The target is a bacterial structural protein.

Target sequence: MENSQFTDRSLPRGIRNNNPGNIEKTGDAWQGLASVQPDSRFFTFSDPVYGVRALAKIIRNYRDRYGINTVQGIINRWAPPIENNTGAYVQAVASAVGVGPTEPLTWDAGQLRALVSSIIHHENGQQPYSMALIDDGISRAGWA

Starting antibody Fv, with heavy (HC) and light (LC) chains each numbered sequentially: VH: QVQLVQSGAELKKPGSSVKVSCKASGYTETVPYLNWVKQAPGQGLEWIGRIDILIAEAHYNQDFKDKATLTVDKSTNTAYMELSSLRSEDTAVYYCARSVKGVLVDWGQGTLVTVSS VL: DIQMTQSPSTLSASVGDRVTITCKASENIDNDLSWYQQKPGKAPKLLIYGASNLLTGVPSRFSGSGSGTDFTLTISSLQPDDFATYYCGQASYYGATFGQGTKVEVK

Predicted structure:
């Protein structure tokens, strides 16, 4: 039986899918995927903690595989502009984290929480998850 | 603004191959996904595949995976599409296009490939 | 694969007419629909993304609406520059599909 949240169009897309980073469907296996996948483009997770984990894991891969260590670098890969309007997104996230857009991140727990929370807010227009859920998802992504 | 410049028209015989280039310029802070799209004479648009220029990872339409090979030269920001075992039905204009979130934002001028015996 | 069905295939219109083109997806695509304009001998050009978002520089006489499976492109007052072929398109991990096109031509 489908979870009624997954079909609730009154919710932002990332929130209804438990995929607050709007991670696109691929052939990849992600931990915590729901048994039904009703969204045409984005994965649906069985619990939001797995969606937060996936978001945090991609950011970790950006650092570890591509050497991306600034808010500007992260957002430019995460949300490349259709039009040249990424600057507001970059500025909002940088302000939330408390760094300049091109300032190297220290990756401490406070920065990670702020970074993940602000991406969720911008992707969905809201950040509805508790700090405990955010921190749990970050921990599950293997951040020390 | 992103500009995509494709190589010139090609006239080929059946059974041969062709390699079309697409050189990208004007993007410095985003990682482009470059797509290839076929338009046969008088026909609509058909997606062939896309490639991530940064990591050289390609994804293909199943109908084209034995026909097209997508590669990239990172040093020149140039993507390539090679079409093999050319047949008359491969005659088309081939476009490269940059995509963001499933939207084909910037398009090259197109390359006419004509396969004629 | 997601099939995109446009109608009509051809539309004859005069300058000043209101033009409506429809696009139907074979399954739910939420708002992940784009509209493209193509003139003879030219590459397609993005007009609308996310079903209803006009690209900067596209005249305000163009509008898009719809979600789920049913989408509409409207030109409120057709201008000479608008005679072209229009395509809807969607994309996902599995690729992109396009409608077959709607040619808007002089009546």
């Amino acid at each position: 039986m489908e979870n009624s949240q997954f079909t609730d169009r009154s919710l932002p897309r990332g929130i209804r899918n438990n995929n607050p980073g709007n991670i696109e469907k691929t052939g990849d296996a992600w931990q915590g995927l729901a048994s039904v996948q009703p969204d045409s483009r984005f994965f649906t997770f069985s619990d939001p903690v797995y969606g937060v984990r996936a978001l945090a894991k991609i950011i970790r891969n950006y650092r570890d595989r591509y050497g991306i260590n600034t808010v500007q670098g992260i957002i430019n890969r995460w949300a490349p502009p259709i039009e040249n309007n990424t600057g507001a997104y970059v500025q909002a996230v940088a302000s939330a984290v408390g760094v300049g857009p091109t300032e190297p991140l220290t990756w401490d727990a406070g920065q990670l929480r702020a970074l993940v929370s602000s991406i969720i807010h911008h992707e969905n227009g809201q950040q509805p998850y508790s700090m405990a859920l955010i921190d749990d998802g970050i921990s599950r992504a293997g951040w020390a | 603004q992103v500009q995509l410049v494709q190589s010139g028209a090609e006239l080929k015989k059946p059974g041969s191959s062709v390699k079309v280039s697409c050189k990208a310029s004007g993007y410095t802070e985003t990682v482009p996904y470059l797509n290839w799209v076929k338009q046969a004479p008088g026909q609509g648009l058909e997606w062939i595949g896309r490639i991530d220029i940064l990591i050289a990872e390609a994804h293909y339409n199943q109908d084209f995976k034995d026909k097209a090979t997508l590669t990239v030269d990172k040093s020149t920001n140039t993507a390539y599409m090679e079409l093999s075992s050319l047949r008359s039905e491969d005659t088309a204009v081939y476009y490269c296009a940059r995509s963001v979130k499933g939207v084909l934002v910037d398009w090259g001028q197109g390359t006419l490939v004509t396969v004629s015996s | 694969d997601i099939q995109m069905t446009q109608s009509p295939s051809t539309l004859s219109a005069s300058v000043g007419d209101r033009v409506t083109i429809t696009c139907k997806a074979s399954e739910n695509i939420d708002n992940d629909l784009s509209w493209y304009q193509q003139k003879p001998g030219k590459a397609p050009k993005l007009l609308i993304y996310g079903a209803s978002n006009l690209l900067t520089g596209v005249p305000s006489r163009f509008s898009g609406s719809g979600s789920g499976t049913d989408f509409t492109l409207t030109i409120s007052s057709l201008q000479p520059d608008d005679f072209a072929t229009y395509y809807c398109g969607q994309a996902s991990y599995y690729g992109a599909t396009f409608g077959q096109g709607t040619k808007v031509e002089v009546k």

All structures and binding effects described here are computed predictions, not experimental measurements.

The first step, LC D32S/L55R/A91L, is predicted to destabilize the complex relative to the starting design. LC Asp32 forms salt bridges with target Arg13 and Arg41, which serine reduces to hydrogen bonds, and LC Arg55 loses the leucine's packing against target Glu83. These losses probably outweigh the new backbone hydrogen bond from LC Leu91 to target Arg41.

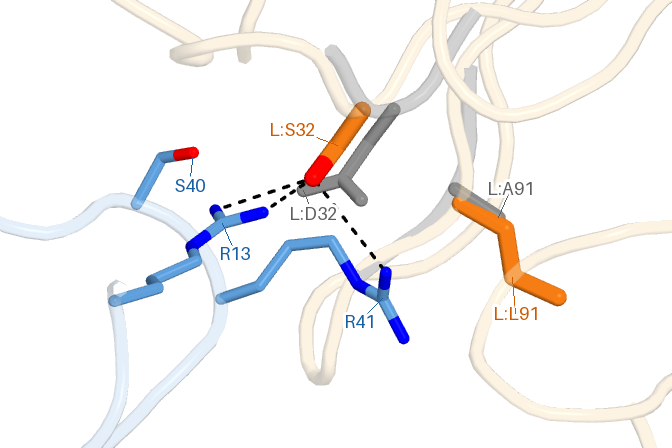
LC D32S/A91L near target Arg13, Ser40 and Arg41, with old side chains in gray, new ones in orange and target residues in blue. In every panel, a dashed line is a polar contact in that particular model; a bond that most other predictions lack is treated as absent in the text.

With LC D32E/Y49N, again made on the starting design, predicted affinity decreases sharply. The substitutions alter the partner of target Arg13 and Arg41 and remove LC Tyr49, which rests on target Ile82 and hydrogen-bonds to Glu83. The variant cannot be placed reliably on the target, so the cause remains unclear.

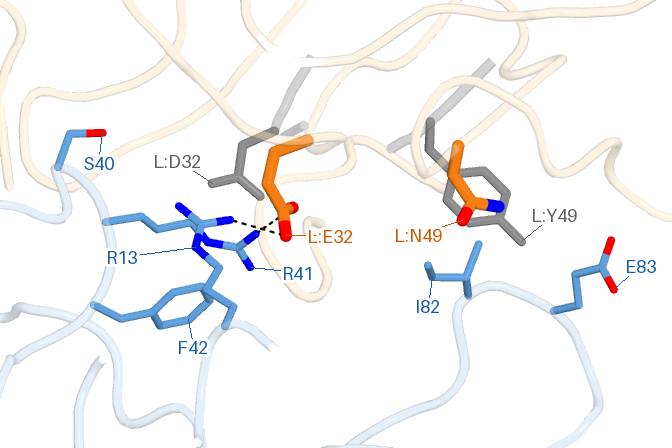
LC D32E/Y49N with target Arg13, Arg41, Ile82 and Glu83.

HC T30I/P32N is predicted to stabilize the complex greatly. In CDR-H1, HC Ile30 covers target Pro80 and Pro81, where threonine reaches only Pro81. HC Asn32 replaces a proline with no lasting contact and hydrogen-bonds to the backbone of target Asn76 and Arg77. A larger nonpolar group plausibly suits the proline rings, while the amide supplies donors that proline lacks. HC Lys101 also gains a salt bridge with target Glu123. This variant becomes the best design so far.

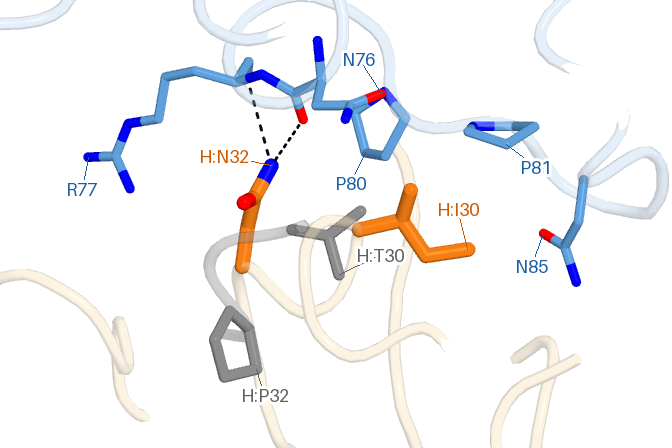
HC T30I/P32N beside target Asn76, Arg77, Pro80 and Pro81.

Adding HC L54N and LC D32E decreases predicted affinity, and neither is kept. HC Leu54 in CDR-H2 lies against target Tyr66 and Arg77, whereas asparagine only grazes Arg77. LC Glu32 retains both of the aspartate's salt bridges, so lost nonpolar packing is the likelier cause.

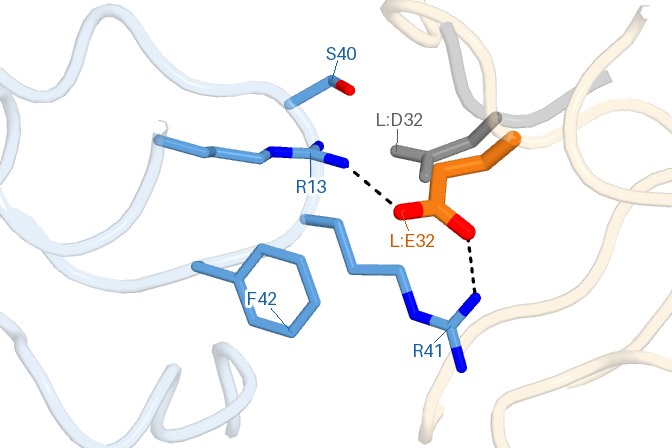
LC D32E among target Arg13, Ser40, Arg41 and Phe42.

The step HC N32P/A56G/K101R is predicted to destabilize the complex strongly and is discarded. The restored HC Pro32 touches target Pro80 but gives up the hydrogen bonds to the Asn76 and Arg77 backbone. HC Arg101 keeps a backbone hydrogen bond to target Arg41 but lacks the lysine's salt bridge with Glu123. Either loss could matter, while HC position 56 has no persistent contact in either form.

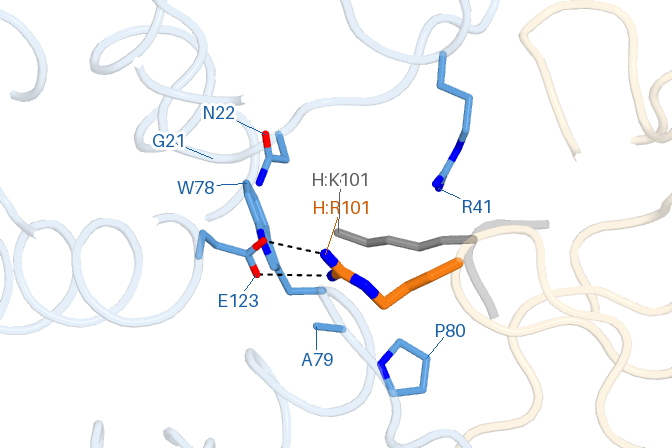
HC K101R with target Arg41, Trp78, Ala79 and Glu123.

When HC L54Y is combined with LC I29S/T56R, predicted affinity decreases. HC Tyr54 stays against target Arg77 but loses Tyr66, and LC position 29 remains marginal to the interface. LC Arg56 gains a salt bridge with target Glu83, apparently too little to offset the lost packing and the hydrogen bonds to target Ser40 and Glu24 that disappear elsewhere. The best design so far stands.

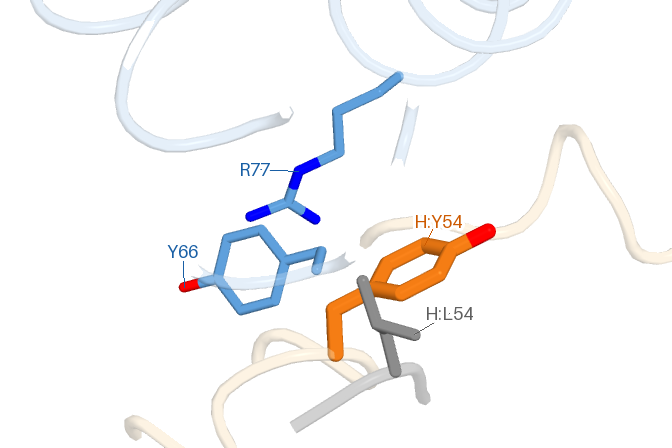
HC L54Y next to target Tyr66 and Arg77.

HC E29R/L54F brings a large decrease in predicted affinity and is dropped. HC Glu29 only brushes target Asn76, and arginine finds no steady partner. Like tyrosine, HC Phe54 keeps target Arg77 and loses Tyr66, suggesting that an aromatic ring fits here less well than branched leucine. CDR-H1 also loosens: HC Ile30 leaves target Pro80, and HC Asn32 loses its bond to target Asn76.

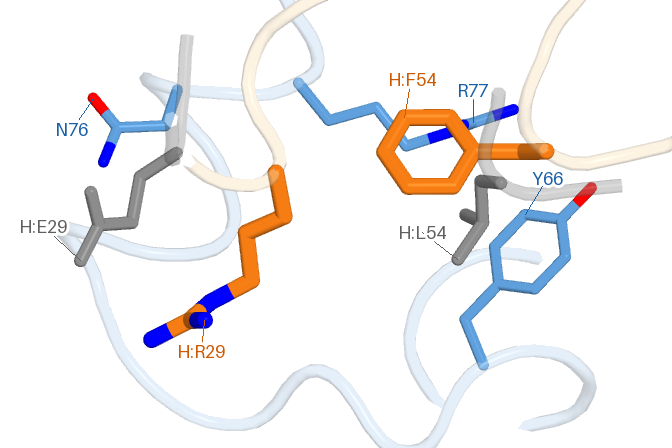
HC E29R/L54F with target Tyr66, Asn76 and Arg77.

Pairing HC L54D with LC D30F is predicted to destabilize the complex severely, so the pair is set aside. LC Asp30 in CDR-L1 forms salt bridges with target Arg13 and Arg16 and hydrogen bonds with Ser40. No dependable bound structure emerges for the variant, but both changes look chemically mismatched: a charge replaces a packing leucine, and a nonpolar ring replaces an acid facing arginines.

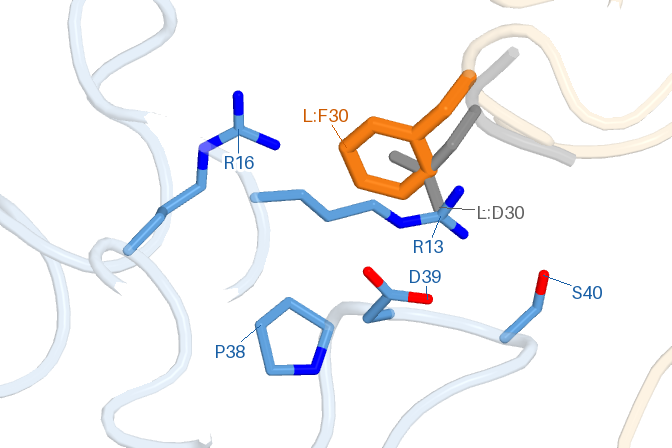
LC D30F near target Arg13, Arg16, Asp39 and Ser40.

For HC E29H/D52L with LC Y93T, predicted affinity decreases steeply, and nothing is carried forward. Leucine cannot reproduce the salt bridge between HC Asp52 and target Arg77, and threonine offers less surface than LC Tyr93, which lies along target Glu24, Lys25 and Thr26. These explanations are tentative because the variant's binding geometry is uncertain.

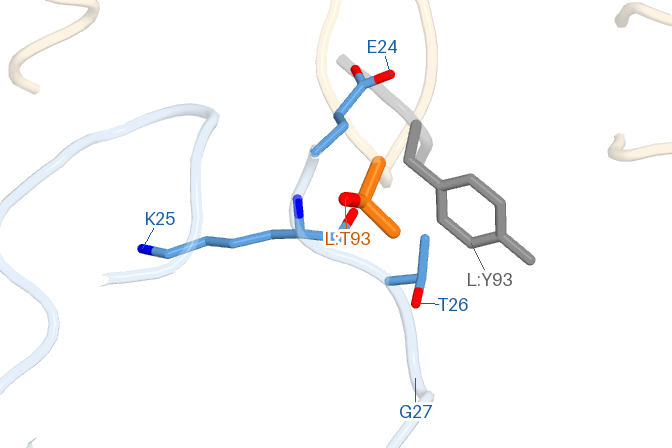
LC Y93T overlaid on the earlier design's pose, with target Glu24, Lys25, Thr26 and Gly27.

In CDR-L3, LC S92N/Y94F is predicted to stabilize the complex. LC Asn92, like the serine, makes only glancing contact with target Glu24 and Arg41. LC Phe94 still rests on target Thr26 but lacks the tyrosine's hydrogen bonds to the Thr26 and Gly27 backbone. The contacts do not explain the gain. Both substitutions join the best design so far.

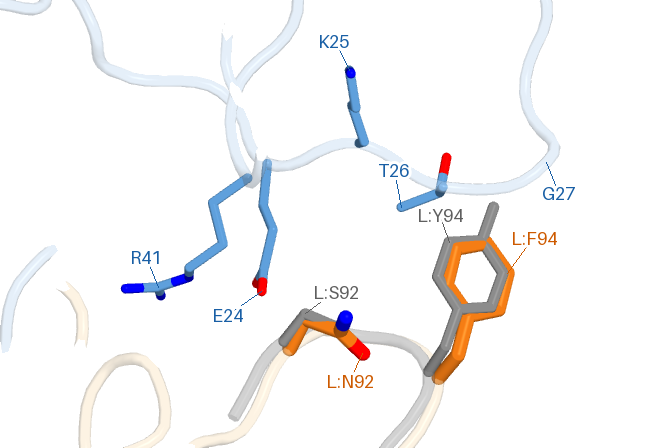
LC S92N/Y94F with target Glu24, Thr26, Gly27 and Arg41.

LC N31D/L33V leaves predicted affinity essentially unchanged and is not adopted. The hydrogen bond from LC Asn31 to target Arg13 becomes a salt bridge, LC position 33 stays out of contact, and HC Val103 slips off target Ile82. Another acid may add little because that arginine already pairs with LC Asp30.

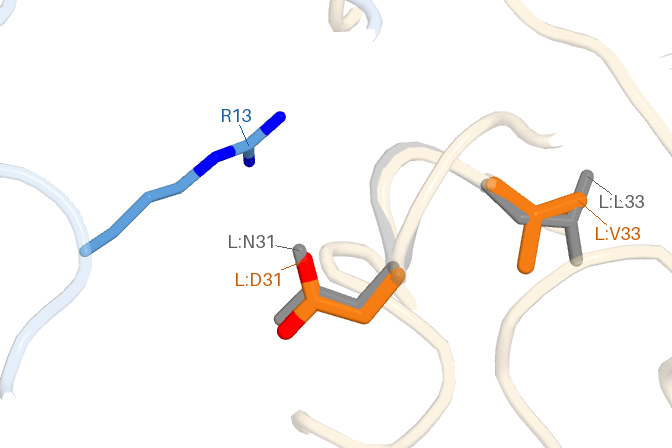
LC N31D/L33V and target Arg13.

The substitutions LC L55F/Y93L are predicted to destabilize the complex and are left behind. LC Phe55 extends the leucine's contact with target Glu83 to include Ile82. LC Leu93 still sits against target Glu24 and Thr26 but loses the backbone hydrogen bond to Glu24. That bond may matter more than the added packing, though the two effects cannot be separated.

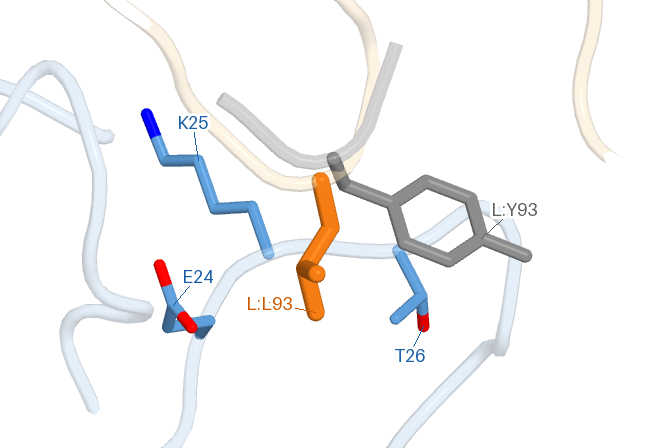
LC Y93L beside target Glu24, Lys25 and Thr26.

With HC Y27E/N32G and LC T56S, predicted affinity decreases greatly, and the best design so far is retained. HC Tyr27 hydrogen-bonds to target Asn76 and touches Asn85, while HC Asn32 holds the target backbone. Neither replacement keeps a steady contact, and HC Ile30 comes away from both target prolines, perhaps because glycine makes the loop more flexible. LC Ser56 keeps only the backbone hydrogen bond to target Glu83.

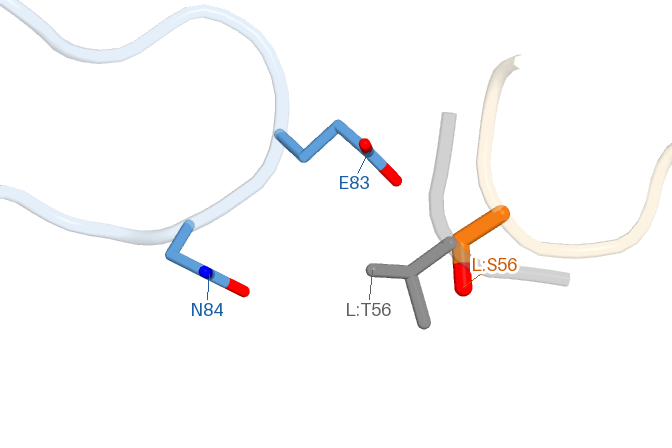
LC T56S near target Glu83 and Asn84.

HC A56G/K101R makes no appreciable difference to predicted affinity and is not kept. HC Gly56 has no steady target contact, and here HC Arg101 preserves both the backbone bond to target Arg41 and the salt bridge with Glu123. Although the light chain now differs, this points to HC N32P as the main cause of the earlier loss with HC N32P/A56G/K101R.

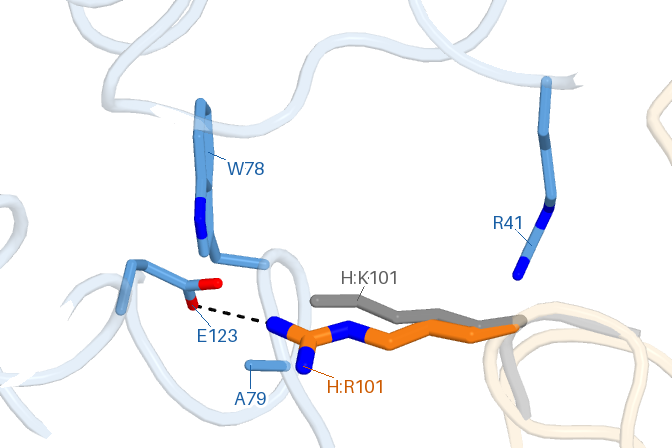
HC K101R among target Arg41, Trp78, Ala79 and Glu123.

With LC D30E/Y49T/N92Y, predicted affinity increases, and all three are kept. The antibody shifts on the target. Where LC Asn92 hardly engages, LC Tyr92 hydrogen-bonds to target Arg9 and Arg16, lies against Arg13, and bonds through its backbone to Arg13 and Arg41. LC Glu30 pairs with target Arg9 and Arg16 rather than Arg9 and Arg13, giving up Ser40 but escaping the like charge of Asp39. LC Thr49 retains target Ile82 but loses the bond to Glu83, and HC Arg50 gains a salt bridge with target Glu24. Fuller engagement of the arginine cluster may explain the gain, though no substitution is isolated.

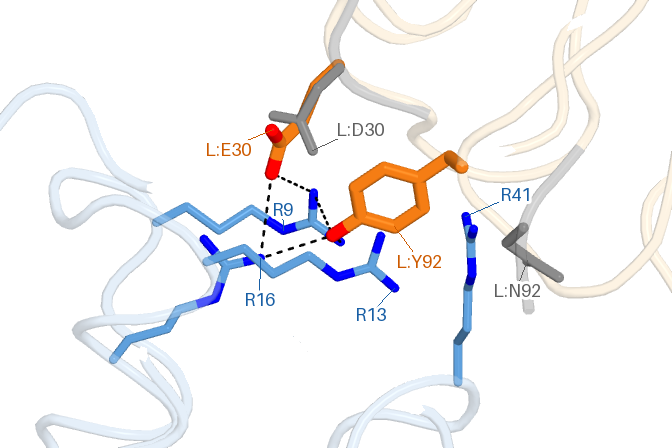
LC D30E/N92Y with target Arg9, Arg13, Arg16 and Arg41, the previous antibody overlaid on the new pose.

The best design overall carries HC T30I/P32N and LC D30E/Y49T/S92Y/Y94F, and its predicted affinity is far above that of the start.

Final sequence: VH: QVQLVQSGAELKKPGSSVKVSCKASGYTEIVNYLNWVKQAPGQGLEWIGRIDILIAEAHYNQDFKDKATLTVDKSTNTAYMELSSLRSEDTAVYYCARSVKGVLVDWGQGTLVTVSS VL: DIQMTQSPSTLSASVGDRVTITCKASENIENDLSWYQQKPGKAPKLLITGASNLLTGVPSRFSGSGSGTDFTLTISSLQPDDFATYYCGQAYYFGATFGQGTKVEVK

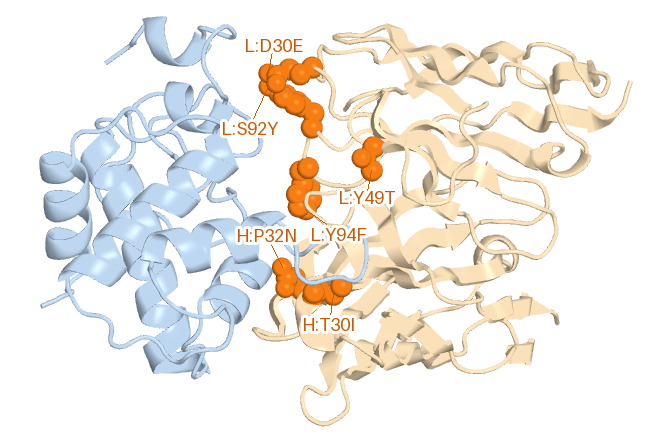
The final complex, with the target in pale blue, the antibody in pale orange and side chains that differ from the start as orange spheres.

Against this target, the predictions favor a CDR-H1 that grips the stretch from Asn76 to Pro81, with nonpolar isoleucine at HC 30 and a hydrogen-bonding amide at HC 32. They also favor an acid at HC 52 for target Arg77, aliphatic side chains at HC 54 and 55 for target Tyr66, and either lysine or arginine at HC 101 for target Glu123. HC Val100 and Val105 cover target Ile82, while LC Thr56 hydrogen-bonds to target Glu83. The target's arginine cluster appears best served by acids at LC 30 and 32 together with tyrosine at LC 92, and its Thr26 by an aromatic ring at LC 94.

The predictions disfavor proline or glycine at HC 32, polar or aromatic replacements for HC Leu54, removal of the acids facing target arginines, and smaller side chains in place of LC Tyr93. Every step combines substitutions, so these preferences for individual positions remain inferences.